# Side-chain swaps in an antibody Fv against a bacterial BON domain-containing protein

The target is a bacterial BON domain-containing protein, with this sequence: MPSPITPFVDEAESLQIDDLTVENQTDRVSLYGSLALTRDKQGLARARELKALVDSVVAALEYDETLPDAVATKPPDQVPNPFG

The starting Fv, with heavy chain (HC) and light chain (LC) each numbered sequentially: VH: EVQLQQSGPELVQPGASVKISCKTSGYTFTLFTVHWVKQSHGKSLEWIGGIYPGDGDTSYKQSFKDKATLTVDKSSSTAYMELNSLTSEDSAVYYCATFGLAYWGQGTLVTVSA VL: DILLTQSPAILSVSPGERVSFSCRASQSIHLWLHWFQQRINGSPRLLIEYASRLASGIPSRFSGSGSGTDFTLTINSVESEDIADYYCQQGSALPYTFGSGTKLEIK

Predicted structure:
Amino acid sequence: MPSPITPFVDEAESLQIDDLTVENQTDRVSLYGSLALTRDKQGLARARELKALVDSVVAALEYDETLPDAVATKPPDQVPNPFG
Amino acid sequence: EVQLQQSGPELVQPGASVKISCKTSGYTFTLFTVHWVKQSHGKSLEWIGGIYPGDGDTSYKQSFKDKATLTVDKSSSTAYMELNSLTSEDSAVYYCATFGLAYWGQGTLVTVSA
Amino acid sequence: DILLTQSPAILSVSPGERVSFSCRASQSIHLWLHWFQQRINGSPRLLIEYASRLASGIPSRFSGSGSGTDFTLTINSVESEDIADYYCQQGSALPYTFGSGTKLEIK
């Protein structure tokens, strides 16, 4: 499953999986909204899309030999509640 | 300083097996996948597979699923690759790498004699 | 599997010249393209990660560009220690794949 984005590299990249929004930034990848993984062929396809995204994030994090314990938290002034 | 030290060259007969070690140091072994790569003489590099030492999860290129077995020993921070049923087509240099493919071992030459 | 096509197979240049290496992917890999140098009897050495990021300890005469399917490695002013094989590698999809390499020779 090809990576759908280049996590932490190109901040112009975003992805939509049904009602789940994925936004790429240099210090984080944010996932918000909702996604139902139904027990059918469409649910399998969505599950594979999500897996490809998460696998790509893990691979990108592993390239960083200097990975910090934590990134400084930005105060949430517009972070939406991802549950609608 | 990240280092990957591989075991020495192997000269083996067809049909035998060989187990190559990759001893790591200078980083937290359990957090980063160890990858294995084959380089035959006159051929490009070929990814074999990877193992995540944290839980032992493996992935393999399909053509290597019946040829290679990847394992780890967390107590010694060492990754292993076993190659079975060796033929002359398995003669190559084999590398381990980590942090994606950012850091590489020195390579292990495997020669399968006829 | 994602095919990476490198061209040319051999580059022959004089010291101090600018040289460029081409790598083309069979499908979009976004910025998941890395470049490696391999000197004779050496292990691959990461030069460029994510198309354009210079790896730690790599001289600034090396640079990378491109996205999607077309990528370029450039050596601004070739030095004798740059004699090596150069490989591109994609990290977009498993299995990871490499190009067949470009050999750099100094005239």
């Amino acid at each position: 499953m090809p990576s759908p984005i280049t996590p932490f590299v190109d901040e112009a990249e975003s992805l939509q999986i049904d009602d789940l929004t994925v936004e790429n930034q240099t210090d984080r990848v944010s996932l918000y909204g909702s996604l139902a993984l139904t027990r059918d062929k469409q649910g399998l396809a969505r599950a594979r899309e999500l897996k490809a995204l998460v696998d790509s994030v893990v691979a990108a994090l592993e390239y960083d030999e200097t990975l910090p314990d934590a990134v400084a938290t930005k105060p949430p002034d517009q972070v939406p509640n991802p549950f609608g | 300083e990240v280092q990957l030290q591989q075991s020495g060259p192997e000269l083996v007969q067809p049909g035998a097996s060989v187990k190559i070690s990759c001893k790591t140091s200078g980083y937290t072994f359990t957090l980063f996948t160890v990858h294995w790569v084959k380089q035959s003489h006159g051929k490009s590099l070929e990814w074999i597979g990877g193992i995540y030492p944290g839980d032992g999860d493996t992935s393999y290129k399909q053509s290597f699923k019946d040829k290679a077995t990847l394992t780890v020993d967390k107590s010694s921070s060492t990754a292993y690759m076993e190659l079975n049923s060796l033929t002359s087509e398995d003669s190559a240099v084999y590398y381990c790498a980590t942090f994606g493919l950012a850091y590489w071992g020195q390579g292990t030459l495997v020669t399968v004699s006829a | 599997d994602i095919l990476l096509t490198q061209s040319p197979a051999i580059l022959s240049v004089s010291p101090g010249e600018r040289v460029s290496f081409s790598c083309r992917a069979s499908q979009s890999i976004h910025l998941w393209l890395h470049w490696f140098q391999q000197r004779i009897n050496g292990s691959p050495r990461l030069l460029i990660e994510y198309a354009s990021r210079l790896a730690s300890g790599i001289p600034s005469r090396f640079s990378g560009s491109g996205s999607g399917t077309d990528f370029t490695l450039t050596i601004n002013s070739v030095e004798s220690e740059d004699i090596a094989d150069y490989y591109c590698q994609q990290g977009s999809a498993l299995p990871y794949t490499f190009g067949s390499g470009t050999k750099l020779e100094i005239k």

All structures and binding effects here are inferred by computation rather than observed.

Mutant 1. The swaps are HC F99R/LC A93V. HC Phe99, in CDR-H3, rests against target loop residues Asp64 and Glu65, while LC Ala93, in CDR-L3, touches target Pro2. The predicted strength of binding shrinks, so the starting design stays. LC Val93 still touches that proline, and HC Arg99 hydrogen-bonds to the backbone of target Glu62 and Asp64, but HC Tyr103 loses its hydrogen bond to target Glu65. The new bonds may not repay the loss of a ring, though either swap could be responsible.

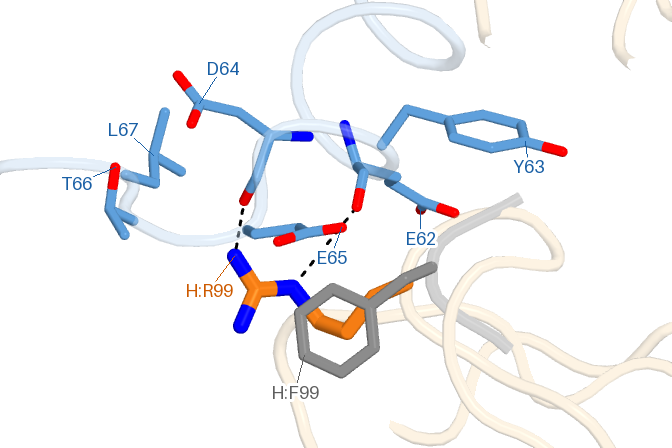
HC F99R near target Glu62, Asp64 and Glu65, with the old side chain gray, the new one orange and target residues blue. Here and below, any dashes link polar atoms that lie close in one sampled model; the text follows the consensus of the predictions, so the two can differ.

Mutant 2. HC F99Q alone replaces the ring lying against target Asp64 and Glu65. This variant is predicted to bind the target far worse and is dropped. No reliable bound arrangement emerges, so its contacts cannot be read. A flexible, polar glutamine is probably a poor substitute for a broad, rigid ring.

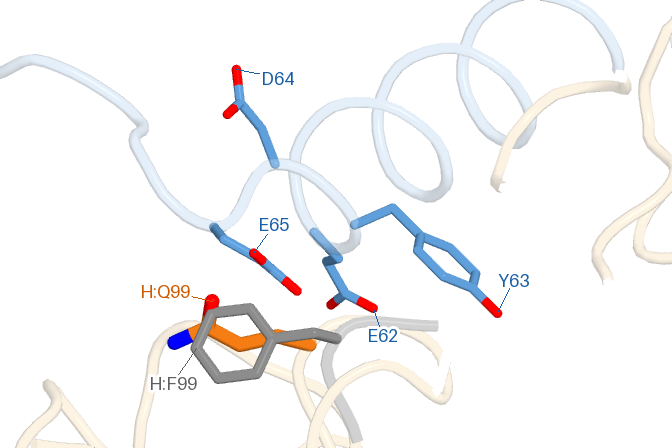
HC F99Q with target Glu62, Tyr63, Asp64 and Glu65.

Mutant 3. LC Q27W changes a CDR-L1 glutamine that only grazes target Pro2. Compared with the best design so far, it produces roughly equivalent predicted binding and is not kept. The tryptophan also just brushes the proline, so its larger surface seems to go unused.

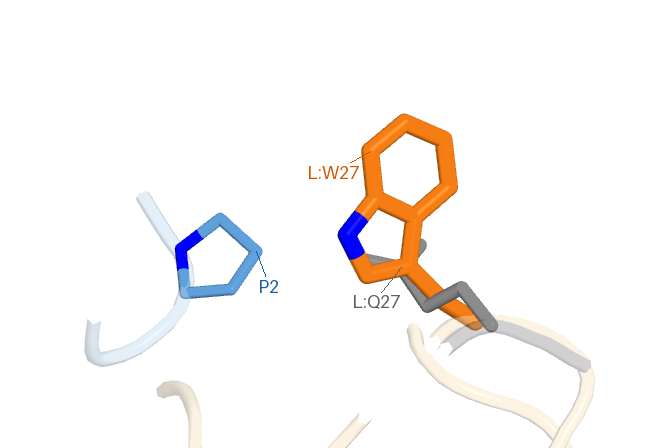
LC Q27W beside target Pro2.

Mutant 4. HC A102R replaces a CDR-H3 alanine that touches Tyr63, at the end of a target helix. For binding, the swap is predicted to be strongly beneficial, and this becomes the best design so far. HC Arg102 lies along target Tyr63 and Glu65, hydrogen-bonds to the backbone of the former and forms a salt bridge with the latter. LC Glu49 also gains contact with that tyrosine, although two hydrogen bonds elsewhere disappear. Arginine probably suits this acidic patch because it combines reach, hydrogen-bond donors and positive charge.

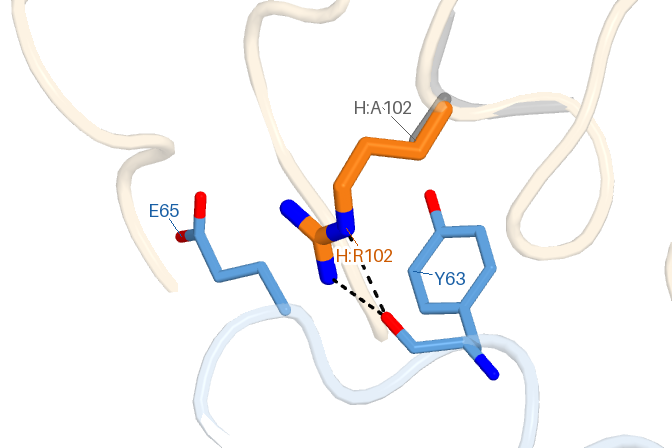
HC A102R with target Tyr63 and Glu65.

Mutant 5. The swaps are HC Y103H/LC Q27W. HC Tyr103, in CDR-H3, rests on target Glu65 and hydrogen-bonds to it, while LC Gln27 skims target Pro2. Judged against the best design so far, the modelled hold on the target is firmer, and both swaps are carried forward. HC His103 keeps the hydrogen bond, and LC Trp27 now settles against the proline, a favorable pairing of rings. HC Arg102 loses its salt bridge, which suggests that its value goes beyond charge pairing. Neither swap can take sole credit, since LC Q27W was neutral alone but in a different background.

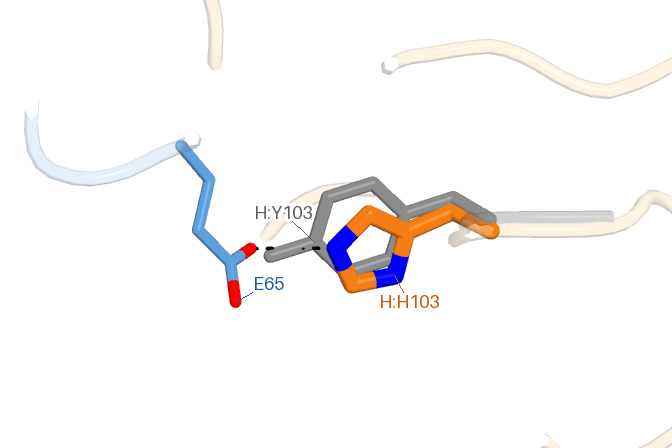
HC Y103H beside target Glu65.

Mutant 6. HC F32Y adds a hydroxyl to a CDR-H1 ring that leans on Glu62 in the target helix. In silico, affinity is on par with the best design so far, which stays. HC Tyr32 makes the same contact, while HC Phe99 loses touch with target Asp64. The hydroxyl finds no hydrogen-bond partner on the target, so the shared ring probably does the work.

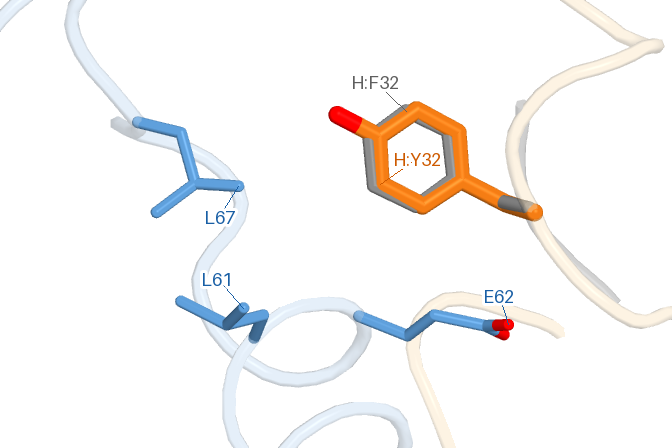
HC F32Y with target Leu61, Glu62 and Leu67.

Mutant 7. The swaps are LC I29V/Y50R. LC Ile29, in CDR-L1, barely reaches target Thr6, whereas LC Tyr50, in CDR-L2, spans target Thr6, Val9 and Tyr63. Predicted binding strength shrinks sharply, and the pair is dropped. LC Val29 has no stable target contact, LC Arg50 keeps only target Val9, and LC His30 loses hydrogen bonds to target Pro4 and Glu13. Removing a ring that bridges the target's N-terminal loop and helix is a plausible cause, but the swaps are not tested separately.

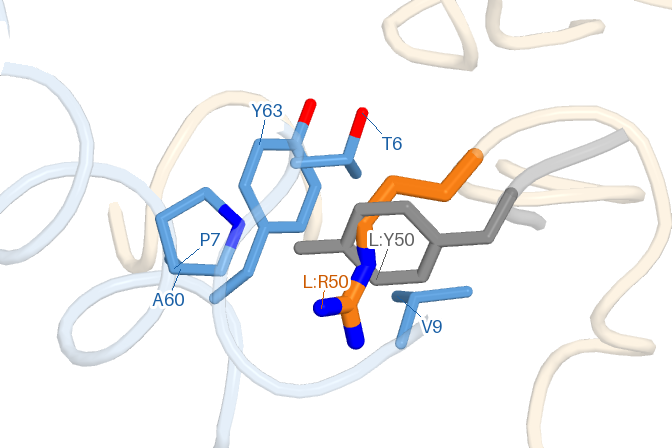
LC Y50R with target Thr6, Val9 and Tyr63.

Mutant 8. The swaps are HC F99M/LC Y96S. In the best design so far, HC Phe99 covers target Tyr63, Asp64 and Glu65, and LC Tyr96, in CDR-L3, grazes Ala59 in the target helix. This variant is expected to bind far worse and is set aside. HC Met99 touches only target Glu65, and LC Ser96 makes no lasting target contact. Methionine is hydrophobic but may lack the necessary flat face, and losing the LC ring could also contribute.

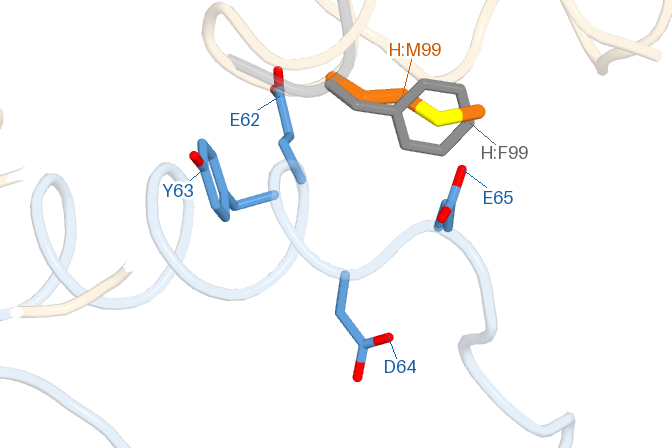
HC F99M with target Tyr63, Asp64 and Glu65.

Mutant 9. HC F99I/LC Y96F changes the same two rings, the first lying across target Tyr63 to Glu65 and the second near target Ala59. Compared with the best design so far, the pair produces much looser predicted binding and is not kept. HC Ile99 retains target Tyr63 and Glu65 but misses Asp64, and LC Phe96 has no steady target contact. The backbone hydrogen bond from HC Thr33 to target Glu62 also goes. Branched isoleucine may fit this site poorly, though the missing LC hydroxyl could matter too.

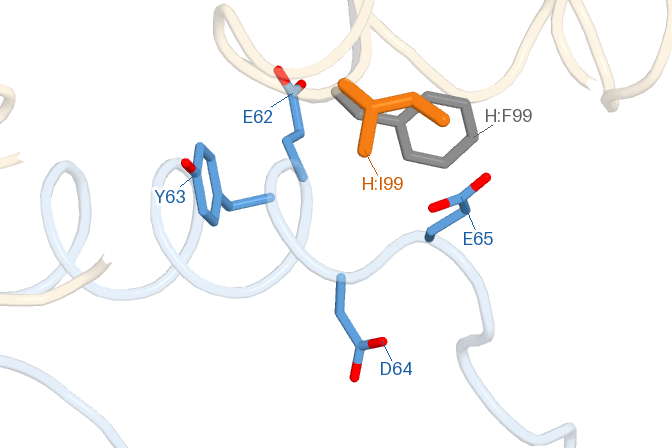
HC F99I with target Glu62, Tyr63, Asp64 and Glu65.

Mutant 10. The swaps are LC L31Y/Y96N. LC Leu31, in CDR-L1, nestles against target Thr6, Val9 and Asp10 and hydrogen-bonds to the threonine through its backbone, while LC Tyr96 skims target Ala59. For binding, the pair is predicted to be detrimental, and it is dropped. LC Tyr31 reproduces the leucine's contacts, LC Asn96 makes no stable ones, and LC Arg53 loses its packing against target Val9. These small changes do not clearly explain the result. LC Tyr96 might support the neighboring loops, but it is never changed alone.

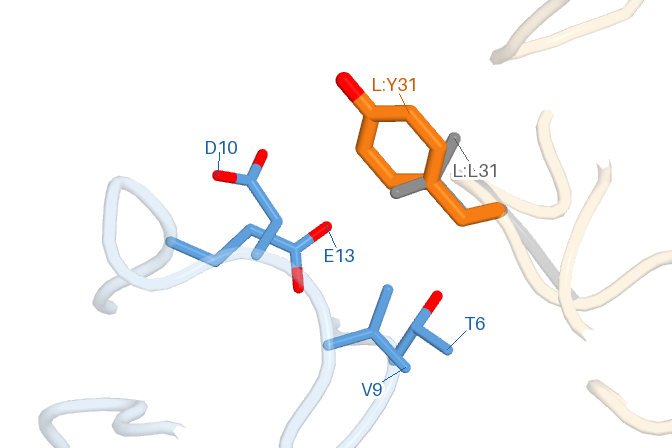
LC L31Y with target Thr6, Val9, Asp10 and Glu13.

Mutant 11. HC G100L adds a side chain to a CDR-H3 glycine that barely meets target Glu62 and Tyr63. Judged against the best design so far, the modelled hold is looser, so glycine stays. HC Leu100 gains packing against target Ala59 and Tyr63, so the contacts do not explain the decline. The loop may need glycine's small size or backbone freedom.

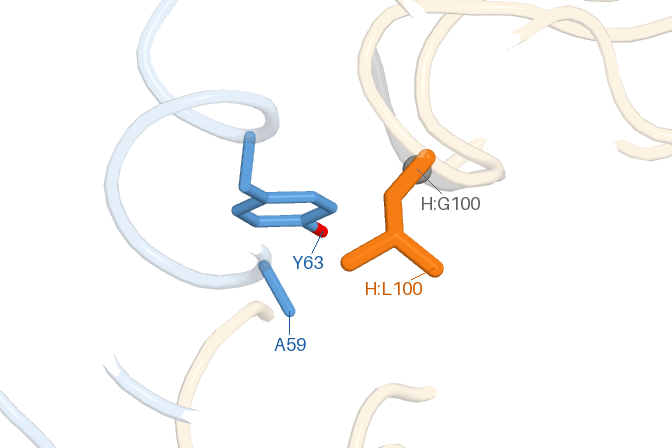
HC G100L with target Ala59 and Tyr63.

Mutant 12. LC S92H replaces a CDR-L3 serine that hydrogen-bonds to the backbone of target Ser3 through both its own backbone and its hydroxyl. In silico, affinity declines, and the swap is not kept. LC His92 loses both bonds and leans on target Pro2, while LC Trp27 loses its packing there. Contacts with target Asp10 and Glu13 also slip. A small side chain probably lets the two backbones approach closely enough to pair.

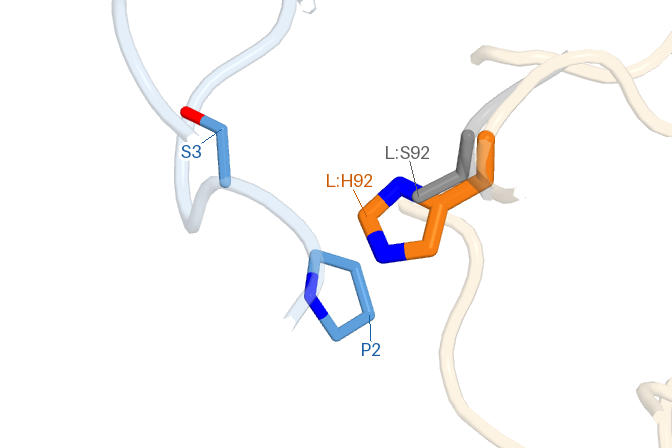
LC S92H with target Pro2 and Ser3.

Mutant 13. The swaps are HC R102Y/LC H34Y. HC Arg102 lies along target Tyr63 and Glu65 and bonds to the tyrosine's backbone, while LC His34, in CDR-L1, touches the same tyrosine. Predicted binding strength shrinks greatly, and the pair is set aside. Both new rings contact target Tyr63, and HC Tyr102 hydrogen-bonds to target Glu65, but the arginine's backbone bond is gone and LC His30 loses target Pro4. The missing arginine, crowding by the new rings, or both could be responsible.

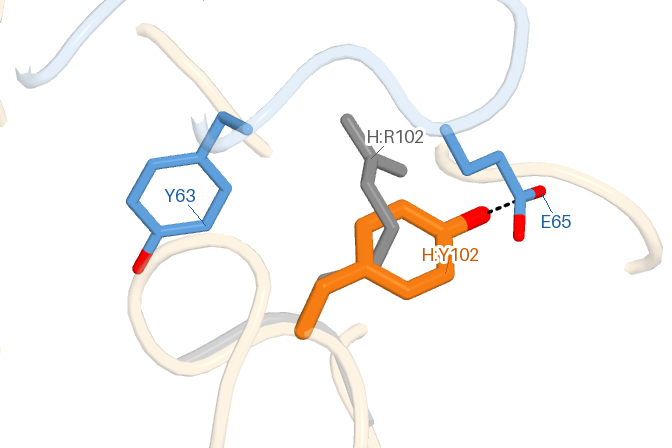
HC R102Y with target Tyr63 and Glu65.

Mutant 14. HC H103R replaces the histidine that hydrogen-bonds to target Glu65. The variant is predicted to bind about the same, so histidine stays. HC Arg103 forms a salt bridge with that glutamate, while HC Phe99 loses target Asp64. A polar partner seems sufficient here, with full positive charge adding little.

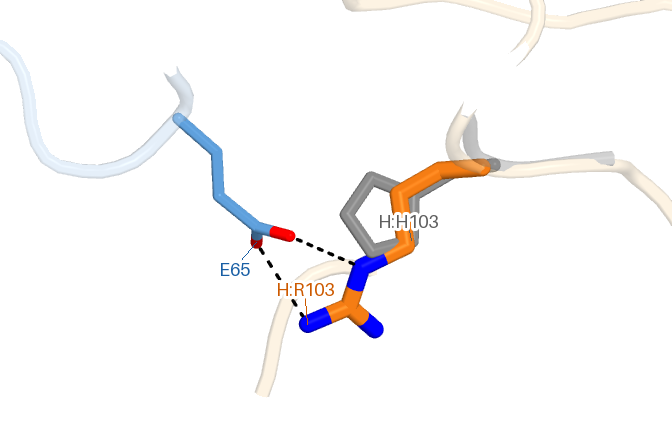
HC H103R beside target Glu65.

Mutant 15. The swaps are HC R102S/LC W27Q. HC Arg102 engages target Tyr63 and Glu65, and LC Trp27 rests on target Pro2. Compared with the best design so far, the pair produces far looser predicted binding and is dropped. HC Ser102 touches only the tyrosine, and LC Gln27 merely grazes the proline. Given mutants 3 and 4, losing the arginine's reach is the likelier cause, though both swaps may contribute.

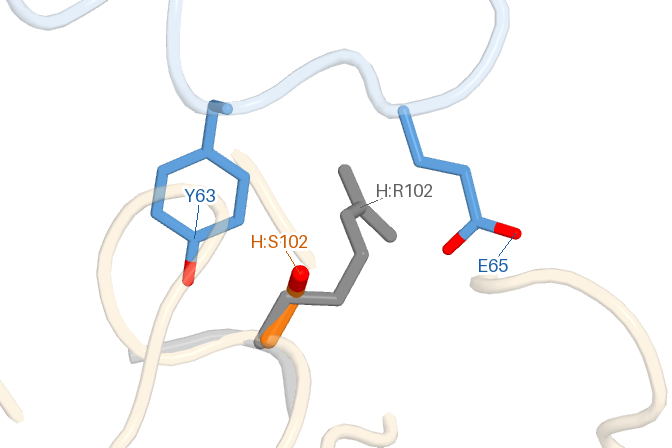
HC R102S with target Tyr63 and Glu65.

Mutant 16. HC F99R/R102A changes the phenylalanine covering target Tyr63 to Glu65 and the arginine bonded to the backbone of target Tyr63. For binding, the pair is predicted to be strongly detrimental, and it is not kept. HC Arg99 hydrogen-bonds to the backbone of target Glu62 and Asp64 but lacks the ring's packing, and HC Ala102 touches only target Tyr63. The loop's net charge is unchanged, which suggests that placement matters more than charge alone.

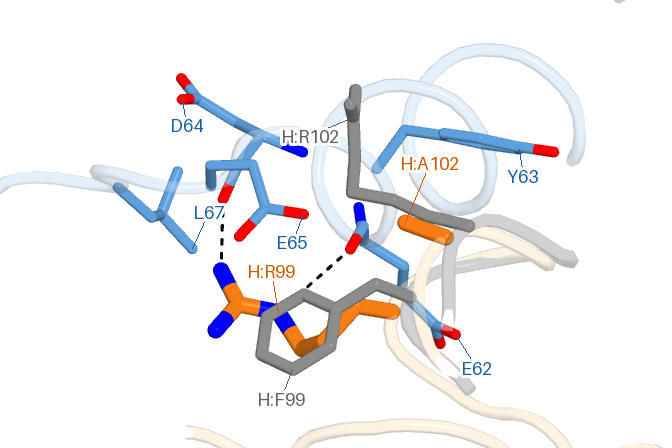
HC F99R/R102A with target Glu62, Tyr63, Asp64 and Glu65.

The best design overall is mutant 5, which carries HC A102R/Y103H and LC Q27W. It has a confidently modelled interface and is predicted to bind far better than the start.

Its sequence is: VH: EVQLQQSGPELVQPGASVKISCKTSGYTFTLFTVHWVKQSHGKSLEWIGGIYPGDGDTSYKQSFKDKATLTVDKSSSTAYMELNSLTSEDSAVYYCATFGLRHWGQGTLVTVSA VL: DILLTQSPAILSVSPGERVSFSCRASWSIHLWLHWFQQRINGSPRLLIEYASRLASGIPSRFSGSGSGTDFTLTINSVESEDIADYYCQQGSALPYTFGSGTKLEIK

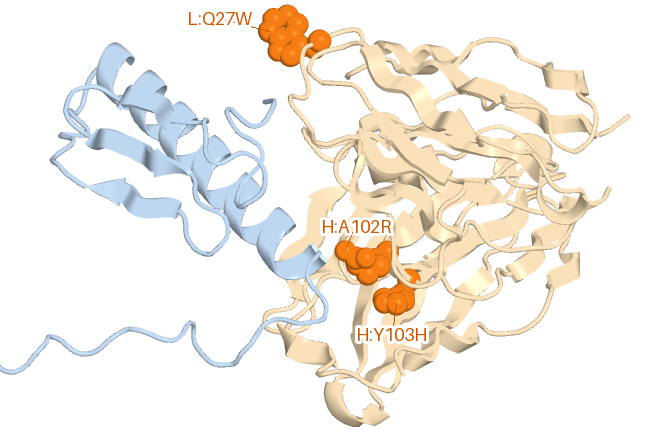
The whole final complex, with the target pale blue, the binder pale orange and the side chains that differ from the start as orange spheres.

The predictions favor a binder that grips two parts of this target. The first is the end of the helix and the following loop, Glu62 to Glu65. Here they favor phenylalanine at HC 99, glycine at HC 100 and, as the clearest single gain, arginine at HC 102. HC 103 appears to need a hydrogen-bond donor for target Glu65, with histidine and arginine serving about equally. Either phenylalanine or tyrosine works at HC 32, beside the hydrogen bonds from HC Thr33 to target Glu62.

The second is the target's N-terminal loop. The predictions favor a small serine at LC 92 to pair with the backbone of target Ser3, and they accommodate tryptophan at LC 27 against target Pro2. LC His30 and Leu31 hold the loop farther along, while the rings of LC Trp32 and Tyr50 link it to the helix, although none of these four is tested alone.

The predictions argue against removing the ring at HC 99 or the arginine at HC 102, and against adding bulk at HC 100 or LC 92. More tentatively, they favor keeping the tyrosines at LC 50 and LC 96. Although this target surface is acidic, extra positive charge is predicted to help only where the side chain also fits.